# Side-chain recognition between a nanobody and a cyanovirin-N domain protein

The target was the cyanovirin-N domain-containing protein of Botryobasidium botryosum FD-172 SS1.

Target sequence: MSFVDSSRDVHLDLDSVVLRAACQNEDGEWNESAFYLNHVLGNINGEFQWGEEDFSSSASDVRLEGDVLYATLQRVDGSLHHDAQICLGDRIRNINGGLVYVRCY

Starting nanobody (the binder), numbered sequentially along its chain: QVQLQESGGGLVQAGGSLRLSCAASGSISSRYQLTWYRQAPGKQREWVATMPSNGKTVYASSVEGRFTLSRDNAKNTVYLQMNSLKPEDTAVYYCNLLIRFENYWGQGTQVTVSS

The predicted pose of the binder on its target:
């Protein structure tokens, strides 16, 4: 289940590429939460890659639609992969009101 | 391997200040995401602030302007400076470190703000 199904006001703070949301906890309360995507997500030759880091240093046009992250990613040869995408819901969950990185399961 | 220890909690009057520490034992990467949470009696835990190893710290709206995170990477320690404390800040404060894909949690330190 994606974190967006139990969260509201989901957006990116583009200054540091921080995923922000108000996440619902087990009591039904809405708790603010933040998660730095660059600690878990990189750009490998124009493709998003979990387990890497700092994707935003070679990215532009970063945007979020639902739980899908889009960007233009630079390849090693200097060419651009426009509209590269990755589903954040695959590894980021709302656990009791907090955005948490989990392994894919 | 990595163990976290919070310290610096205590009893303080409203309007006062405390500085909490989250110290990591062992050798750790300088690349991490550190988060403080707090849990008041009878409530679920609540996010307070998150600091990346490189970049701007973000704060919950209830503490912004009053709380400041800082770090000393040489000591593997992160500090939470809490100013203008209010009774609603009373809670056990926990630190969490995300290093690569491992989450590490401290045991918590009690902060009590009396009226």
């Amino acid at each position: 289940m994606s974190f967006v199904d139990s969260s509201r006001d989901v957006h990116l703070d583009l200054d540091s590429v921080v995923l922000r949301a108000a996440c619902q906890n087990e009591d039904g309360e809405w708790n603010e939460s933040a998660f730095y995507l660059n600690h878990v997500l990189g750009n490998i030759n124009g493709e998003f890659q979990w387990g890497e880091e700092d994707f935003s240093s070679s990215a532009s046009d970063v945007r979020l639609e639902g739980d899908v992250l889009y960007a233009t990613l630079q390849r090693v040869d200097g060419s651009l992969h426009h509209d590269a995408q990755i589903c954040l819901g695959d590894r980021i969950r709302n656990i009791n009101g907090g955005l948490v990185y989990v392994r894919c399961y | 391997q990595v163990q976290l220890q919070e310290s610096g909690g205590g009893l303080v009057q409203a309007g006062g200040s405390l500085r909490l520490s989250c110290a990591a034992s062992g050798s750790i990467s300088s690349r991490y995401q550190l988060t403080w949470y707090r849990q008041a009696p009878g409530k679920q835990r609540e996010w307070v602030a998150t600091m990346p190893s490189n970049g701007k710290t973000v704060y919950a709206s209830s503490v912004e302007g009053r709380f400041t995170l800082s770090r000393d990477n040489a000591k593997n320690t992160v500090y939470l400076q809490m100013n203008s404390l209010k009774p609603e800040d009373t809670a056990v404060y926990y630190c969490n470190l995300l290093i690569r894909f491992e989450n590490y949690w401290g045991q918590g330190t009690q902060v009590t703000v009396s009226s």

All structures and binding effects described here were predicted by computation, and none was measured.

## 1. Position 101

The first variant changed F to M at position 101 in CDR3, where the ring had packed against target V40, G51 and Y101. Computationally, it bound more favorably than the starting design and became the current lead. Methionine kept contact with G51 and Y101, while binder Q44 gained packing against target N96. A flexible, nonpolar chain may have fitted this patch more easily than a rigid ring.

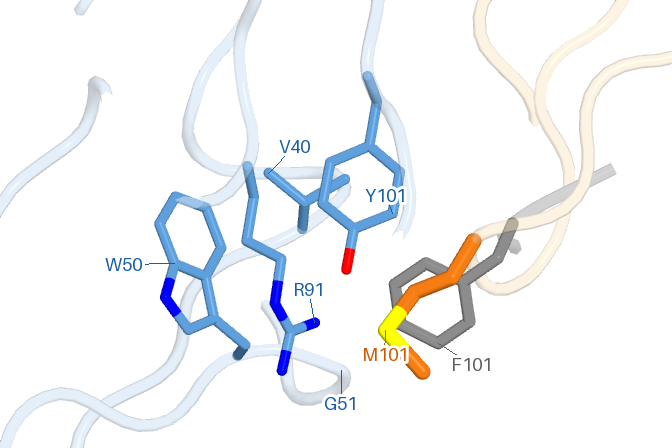
F to M at position 101 near target V40, G51 and Y101, with the old side chain gray, the new one orange and target residues blue. Each close-up shows one of several predicted models, with close polar atoms joined by dashes; the text counts only contacts that most of the models share.

## 2. Positions 52 and 53

This variant combined P to I at position 52 with S to G at position 53, both in CDR2. The proline had packed on target Y36, and the serine backbone had hydrogen-bonded to target H39. The binder was predicted to engage the target far less tightly than the current lead, and no reliable complex emerged. Both mutations allow more backbone freedom and may have loosened the loop, although their effects could not be separated.

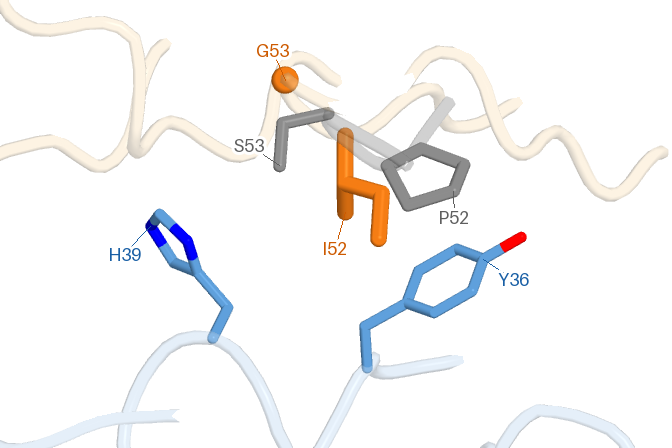
P to I at position 52 and S to G at position 53, with target Y36 and H39.

## 3. Position 31

The mutation was R to K at position 31 in CDR1, where arginine had formed salt bridges with target E53 and D54. It was predicted to be detrimental relative to the current lead. Lysine touched target H39, E53 and D54 but paired its charge only with D54, and binder Q33 lost its packing on H39. Arginine's broad guanidinium group probably spanned the neighboring acids better than lysine's compact amine.

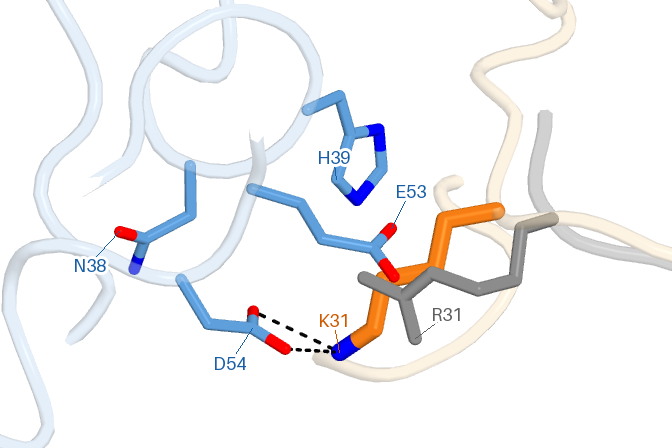
R to K at position 31, with target H39, E53 and D54.

## 4. Positions 31 and 103

R to N at position 31 was paired with N to S at position 103 in CDR3. R31 had engaged target E53 and D54, and binder N103 had hydrogen-bonded to the backbone of target Y101. The pair was computed to be strongly unfavorable for binding, leaving the nanobody without a credible placement. Removing the positive charge was a plausible cause, but shortening residue 103 may also have contributed.

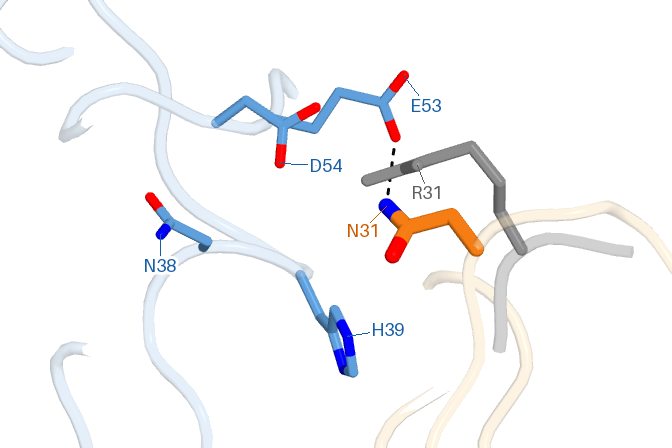
R to N at position 31, with target H39, E53 and D54.

## 5. Positions 55 and 57

The next variant carried G to D at position 55 and T to S at position 57, in CDR2. The glycine had made no lasting contact, and the threonine had only grazed target Y36. Together they produced tighter predicted binding, and the variant became the current lead.

D55 hydrogen-bonded to target S16, while S57 remained marginal. Binder N54 gained a hydrogen bond to target H39, binder K56 a salt bridge to target D15, and binder M101 packing on target V40. The loop seemed to settle more closely against the target, though neither mutation could be credited alone.

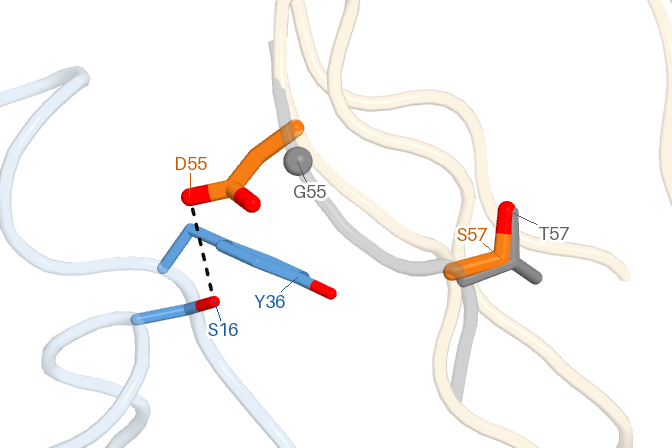
G to D at position 55 and T to S at position 57, with target S16 and Y36.

## 6. Positions 54 and 57

Here N to S at position 54 accompanied S to L at position 57. N54 had hydrogen-bonded to target H39, and S57 had lain at the edge of target Y36. In the prediction, these mutations made the nanobody bind much worse than the current lead, with no dependable docked arrangement. Serine may have been too short to reach H39, or leucine too bulky for the loop.

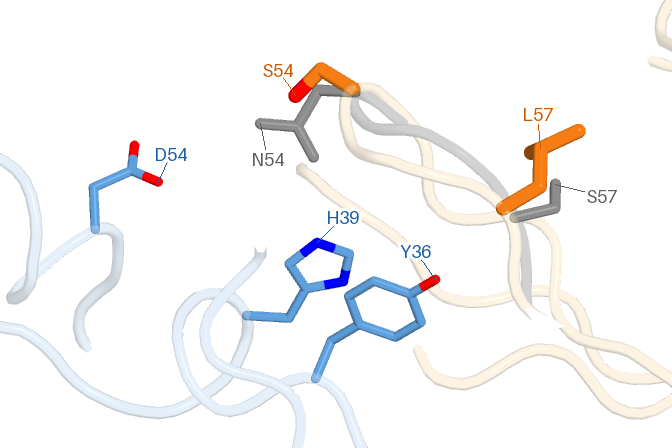
N to S at position 54 and S to L at position 57, with target Y36 and H39.

## 7. Position 53

The mutation was S to A at position 53, which by then only brushed target H39. Computationally, this binder compared very unfavorably with the current lead. Alanine brushed H39 too, but binder N54 lost its hydrogen bond to that histidine. The contacts did not explain so large a penalty; the serine hydroxyl may have supported the loop's shape.

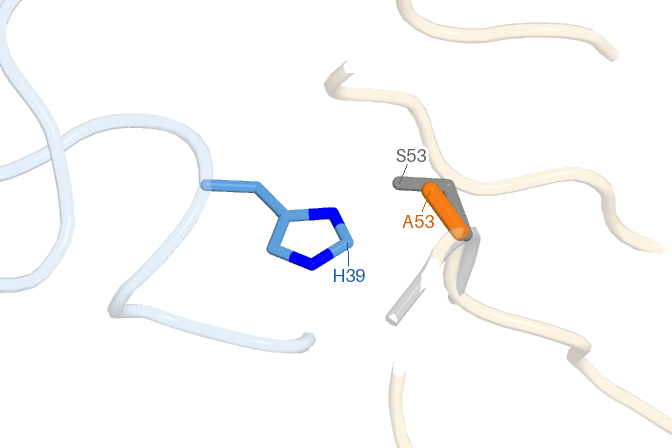
S to A at position 53, with target H39.

## 8. Position 33

Q to E at position 33 altered a CDR1 residue that had packed on target Y36 and hydrogen-bonded to its backbone. The modelled binder engaged the target less tightly than the current lead. Glutamate still packed on Y36 but hydrogen-bonded to target H39 instead, and binder Y32 and N54 lost their own bonds to H39. Glutamine's amide can donate a hydrogen bond to a backbone carbonyl, whereas a carboxylate cannot, which probably prompted the rearrangement.

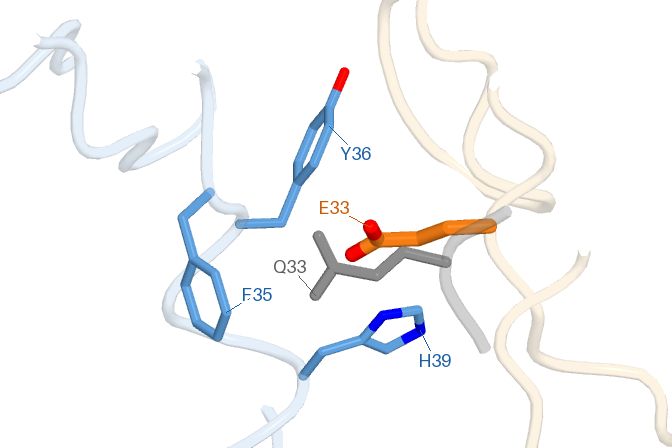
Q to E at position 33, with target F35, Y36 and H39.

## 9. Position 59

This variant changed Y to D at position 59, a CDR2 residue with only glancing contact to target R20. The mutation was predicted to be roughly neutral, and the current lead was retained. Aspartate formed no salt bridge with R20, probably lying too far away. Elsewhere, binder Y32 and N54 lost hydrogen bonds to target H39 while binder L98 gained one through its backbone, perhaps in compensation.

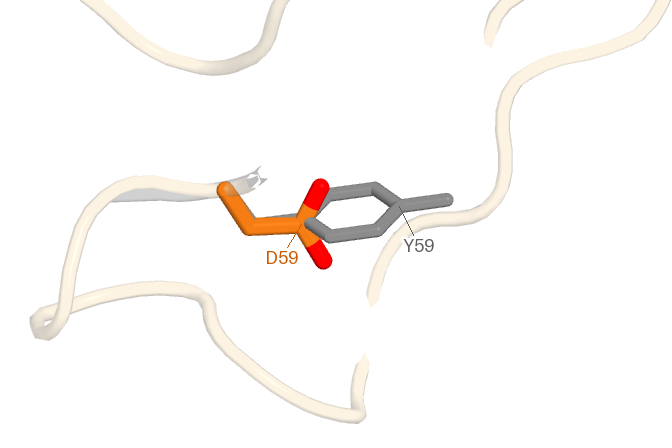
Close-up of Y to D at position 59.

## 10. Position 56

K to S at position 56 replaced a CDR2 lysine that had formed a salt bridge with target D15 and a backbone hydrogen bond with target Y36. The change was about neutral for computed binding and was not carried forward. Serine lost the salt bridge but preserved the backbone bond. The ion pair evidently added little, as is common when water competes for both charges.

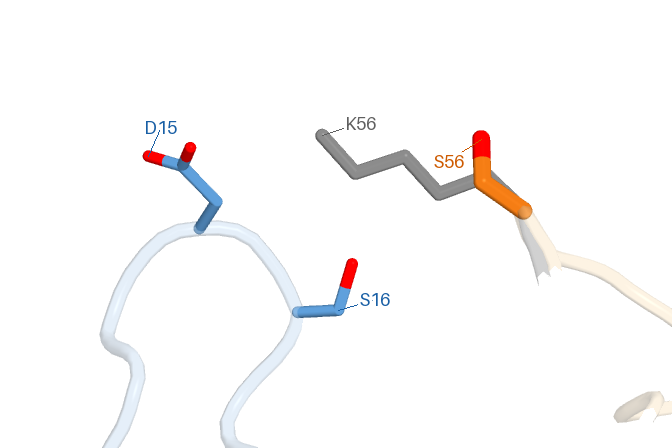
K to S at position 56, with target D15 and S16.

## 11. Position 52

The mutation was P to L at position 52, where proline had rested against target Y36. It produced far weaker predicted binding than the current lead, and no convincing complex formed. Since leucine is also nonpolar, proline's compact shape or its restraint of the backbone probably mattered more than hydrophobicity, consistent with the earlier isoleucine variant.

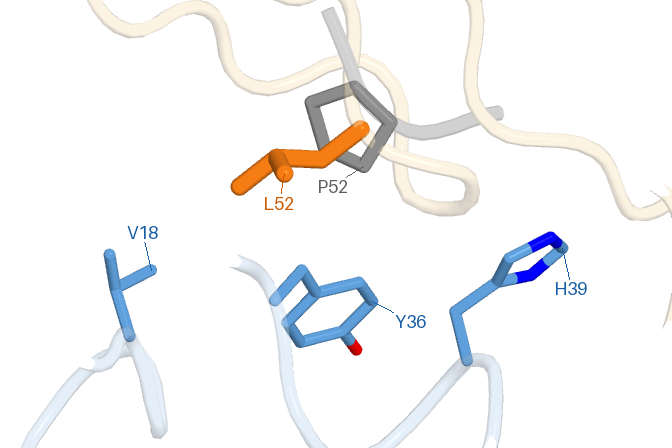
P to L at position 52, with target V18, Y36 and H39.

## 12. Position 101

M to R at position 101 changed the residue lying against target V40, G51 and Y101. By calculation, it made the nanobody bind much worse than the current lead, with no well-defined position on the target. The site had accepted phenylalanine and methionine, so the likely difficulty was burying a charge in a largely nonpolar patch close to target R103.

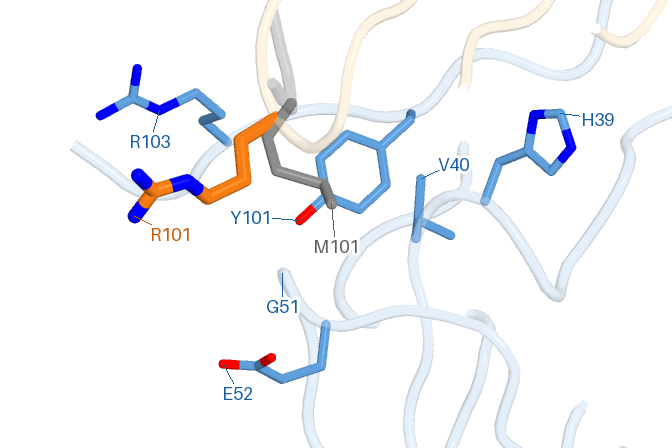
M to R at position 101, with target V40, G51, Y101 and R103.

## 13. Position 57

This variant changed S to H at position 57, on the fringe of target Y36. Computationally, it bound unfavorably compared with the current lead. Histidine made no closer contact with Y36. Binder D55 gained packing on Y36 and binder K56 a salt bridge to target D13, but binder N54 lost its bond to target H39. The larger side chain may have shifted the loop.

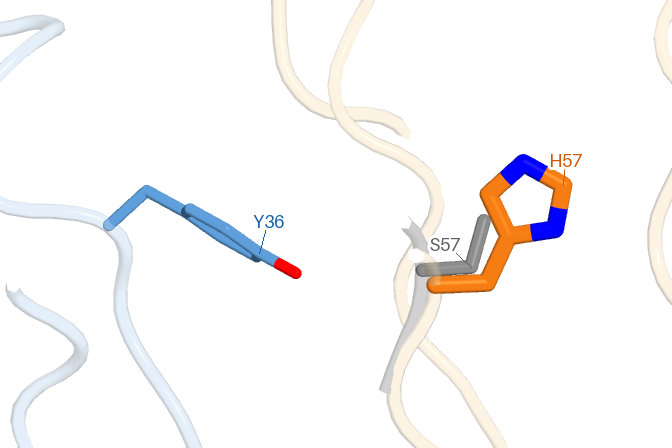
S to H at position 57, with target Y36.

## 14. Position 54

N to P at position 54 replaced the asparagine that had hydrogen-bonded to target H39. This binder was expected to engage the target far less tightly than the current lead, and its placement could not be established. Proline has no polar side-chain group for H39 and restricts the backbone, so it may also have distorted the turn.

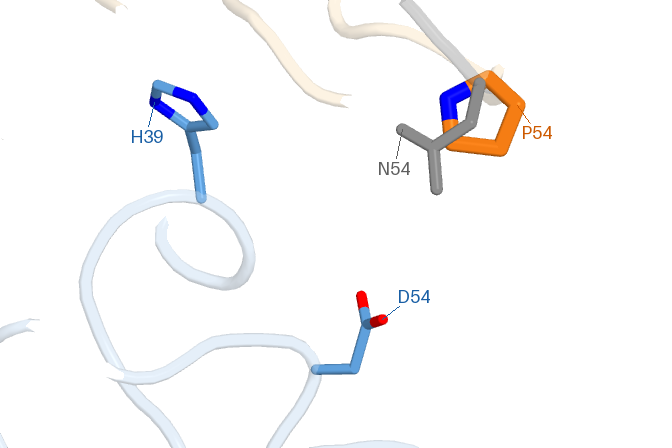
N to P at position 54, with target H39 and D54.

## 15. Position 31

The mutation was R to Y at position 31, the partner of target E53 and D54. Relative to the current lead, it was predicted to be highly detrimental. Tyrosine packed on E53, but the salt bridges disappeared. Together with the milder penalty for lysine, this suggested that the acidic patch needed positive charge more than bulk.

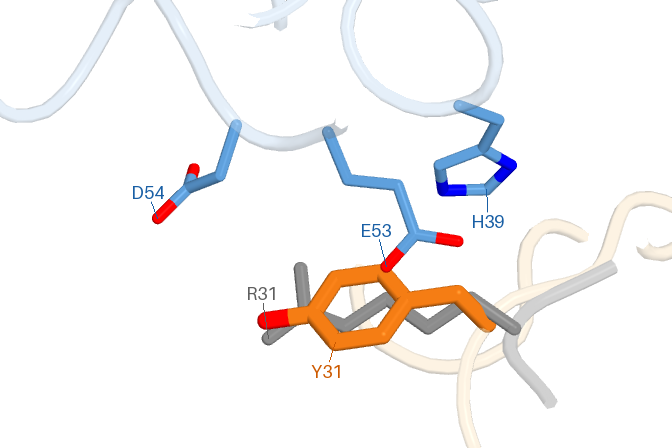
R to Y at position 31, with target H39, E53 and D54.

## 16. Position 54

N to D at position 54 placed an acid where the amide had hydrogen-bonded to target H39. The mutation was favorable for predicted binding, and the variant became the current lead. Aspartate retained the bond, while binder R31 lost its packing on target E53 but kept its salt bridges. A carboxylate of nearly the same shape may have been a stronger acceptor for the histidine, although the contacts alone did not explain the gain.

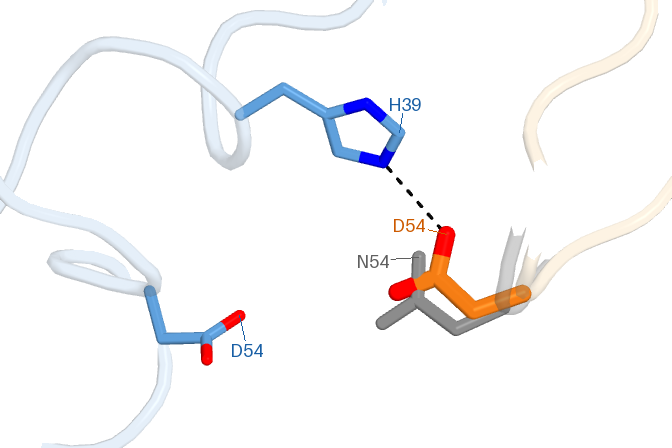
N to D at position 54, with target H39 and D54.

## 17. Position 52

P to L at position 52 was tried again, now alongside binder D54, with the proline still packed on target Y36. It produced much weaker modelled binding than the current lead and again no trustworthy complex. The nearby aspartate apparently could not compensate for the loss of proline's shape or rigidity.

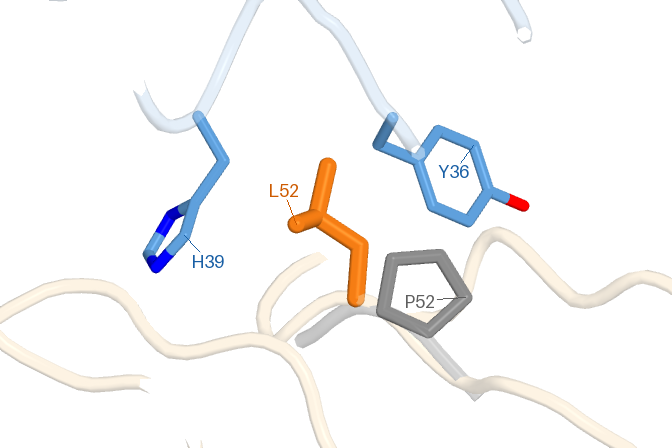
P to L at position 52, with target Y36 and H39.

## 18. Positions 33 and 55

This variant combined Q to R at position 33 with D to G at position 55. Q33 had packed on target Y36 and H39 and bonded to the Y36 backbone, while D55 had hydrogen-bonded to target S16. The mutations were predicted to make the nanobody bind far worse than the current lead, without a reliable bound structure. Glycine at 55 had been compatible with a complex earlier, making crowding by arginine the likelier cause, though this was not isolated.

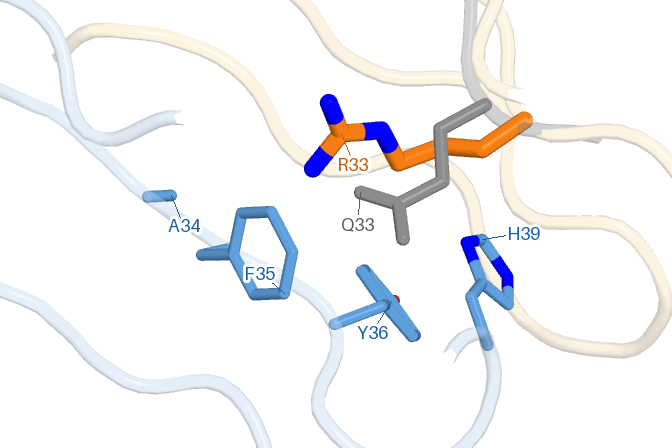
Q to R at position 33, with target F35, Y36 and H39.

## The resulting design

The best design was variant 16, which carried N to D at position 54, G to D at position 55, T to S at position 57 and F to M at position 101. It was predicted to bind far better than the starting nanobody, through a confidently modelled interface.

Final sequence: QVQLQESGGGLVQAGGSLRLSCAASGSISSRYQLTWYRQAPGKQREWVATMPSDDKSVYASSVEGRFTLSRDNAKNTVYLQMNSLKPEDTAVYYCNLLIRMENYWGQGTQVTVSS

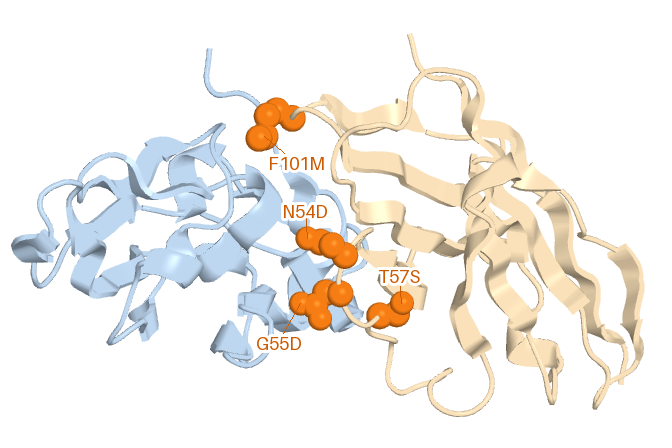
The final complex, with the target pale blue, the binder pale orange and the side chains that differ from the start as orange spheres.

## What the predictions favored

Recognition centered on target Y36 and H39. Here the predictions favored a neutral amide at binder position 33, proline at 52, serine at 53 and aspartate at 54. Aspartate at 55, reaching target S16, was favored jointly with a small serine at 57. On either side, target E53 and D54 preferred arginine at binder position 31, and the patch of target V40, G51 and Y101 preferred a flexible, nonpolar methionine at binder position 101.

Binder Q44 and W47 in the framework also lay against the target, and binder E102 paired with target R103, but these were never varied. The side chains at binder positions 56 and 59 tolerated the substitutions tried.

The predictions argued against losing the positive charge at binder position 31, introducing charge at 33 or 101, replacing P52 or S53, placing proline at 54, and adding bulk at 57.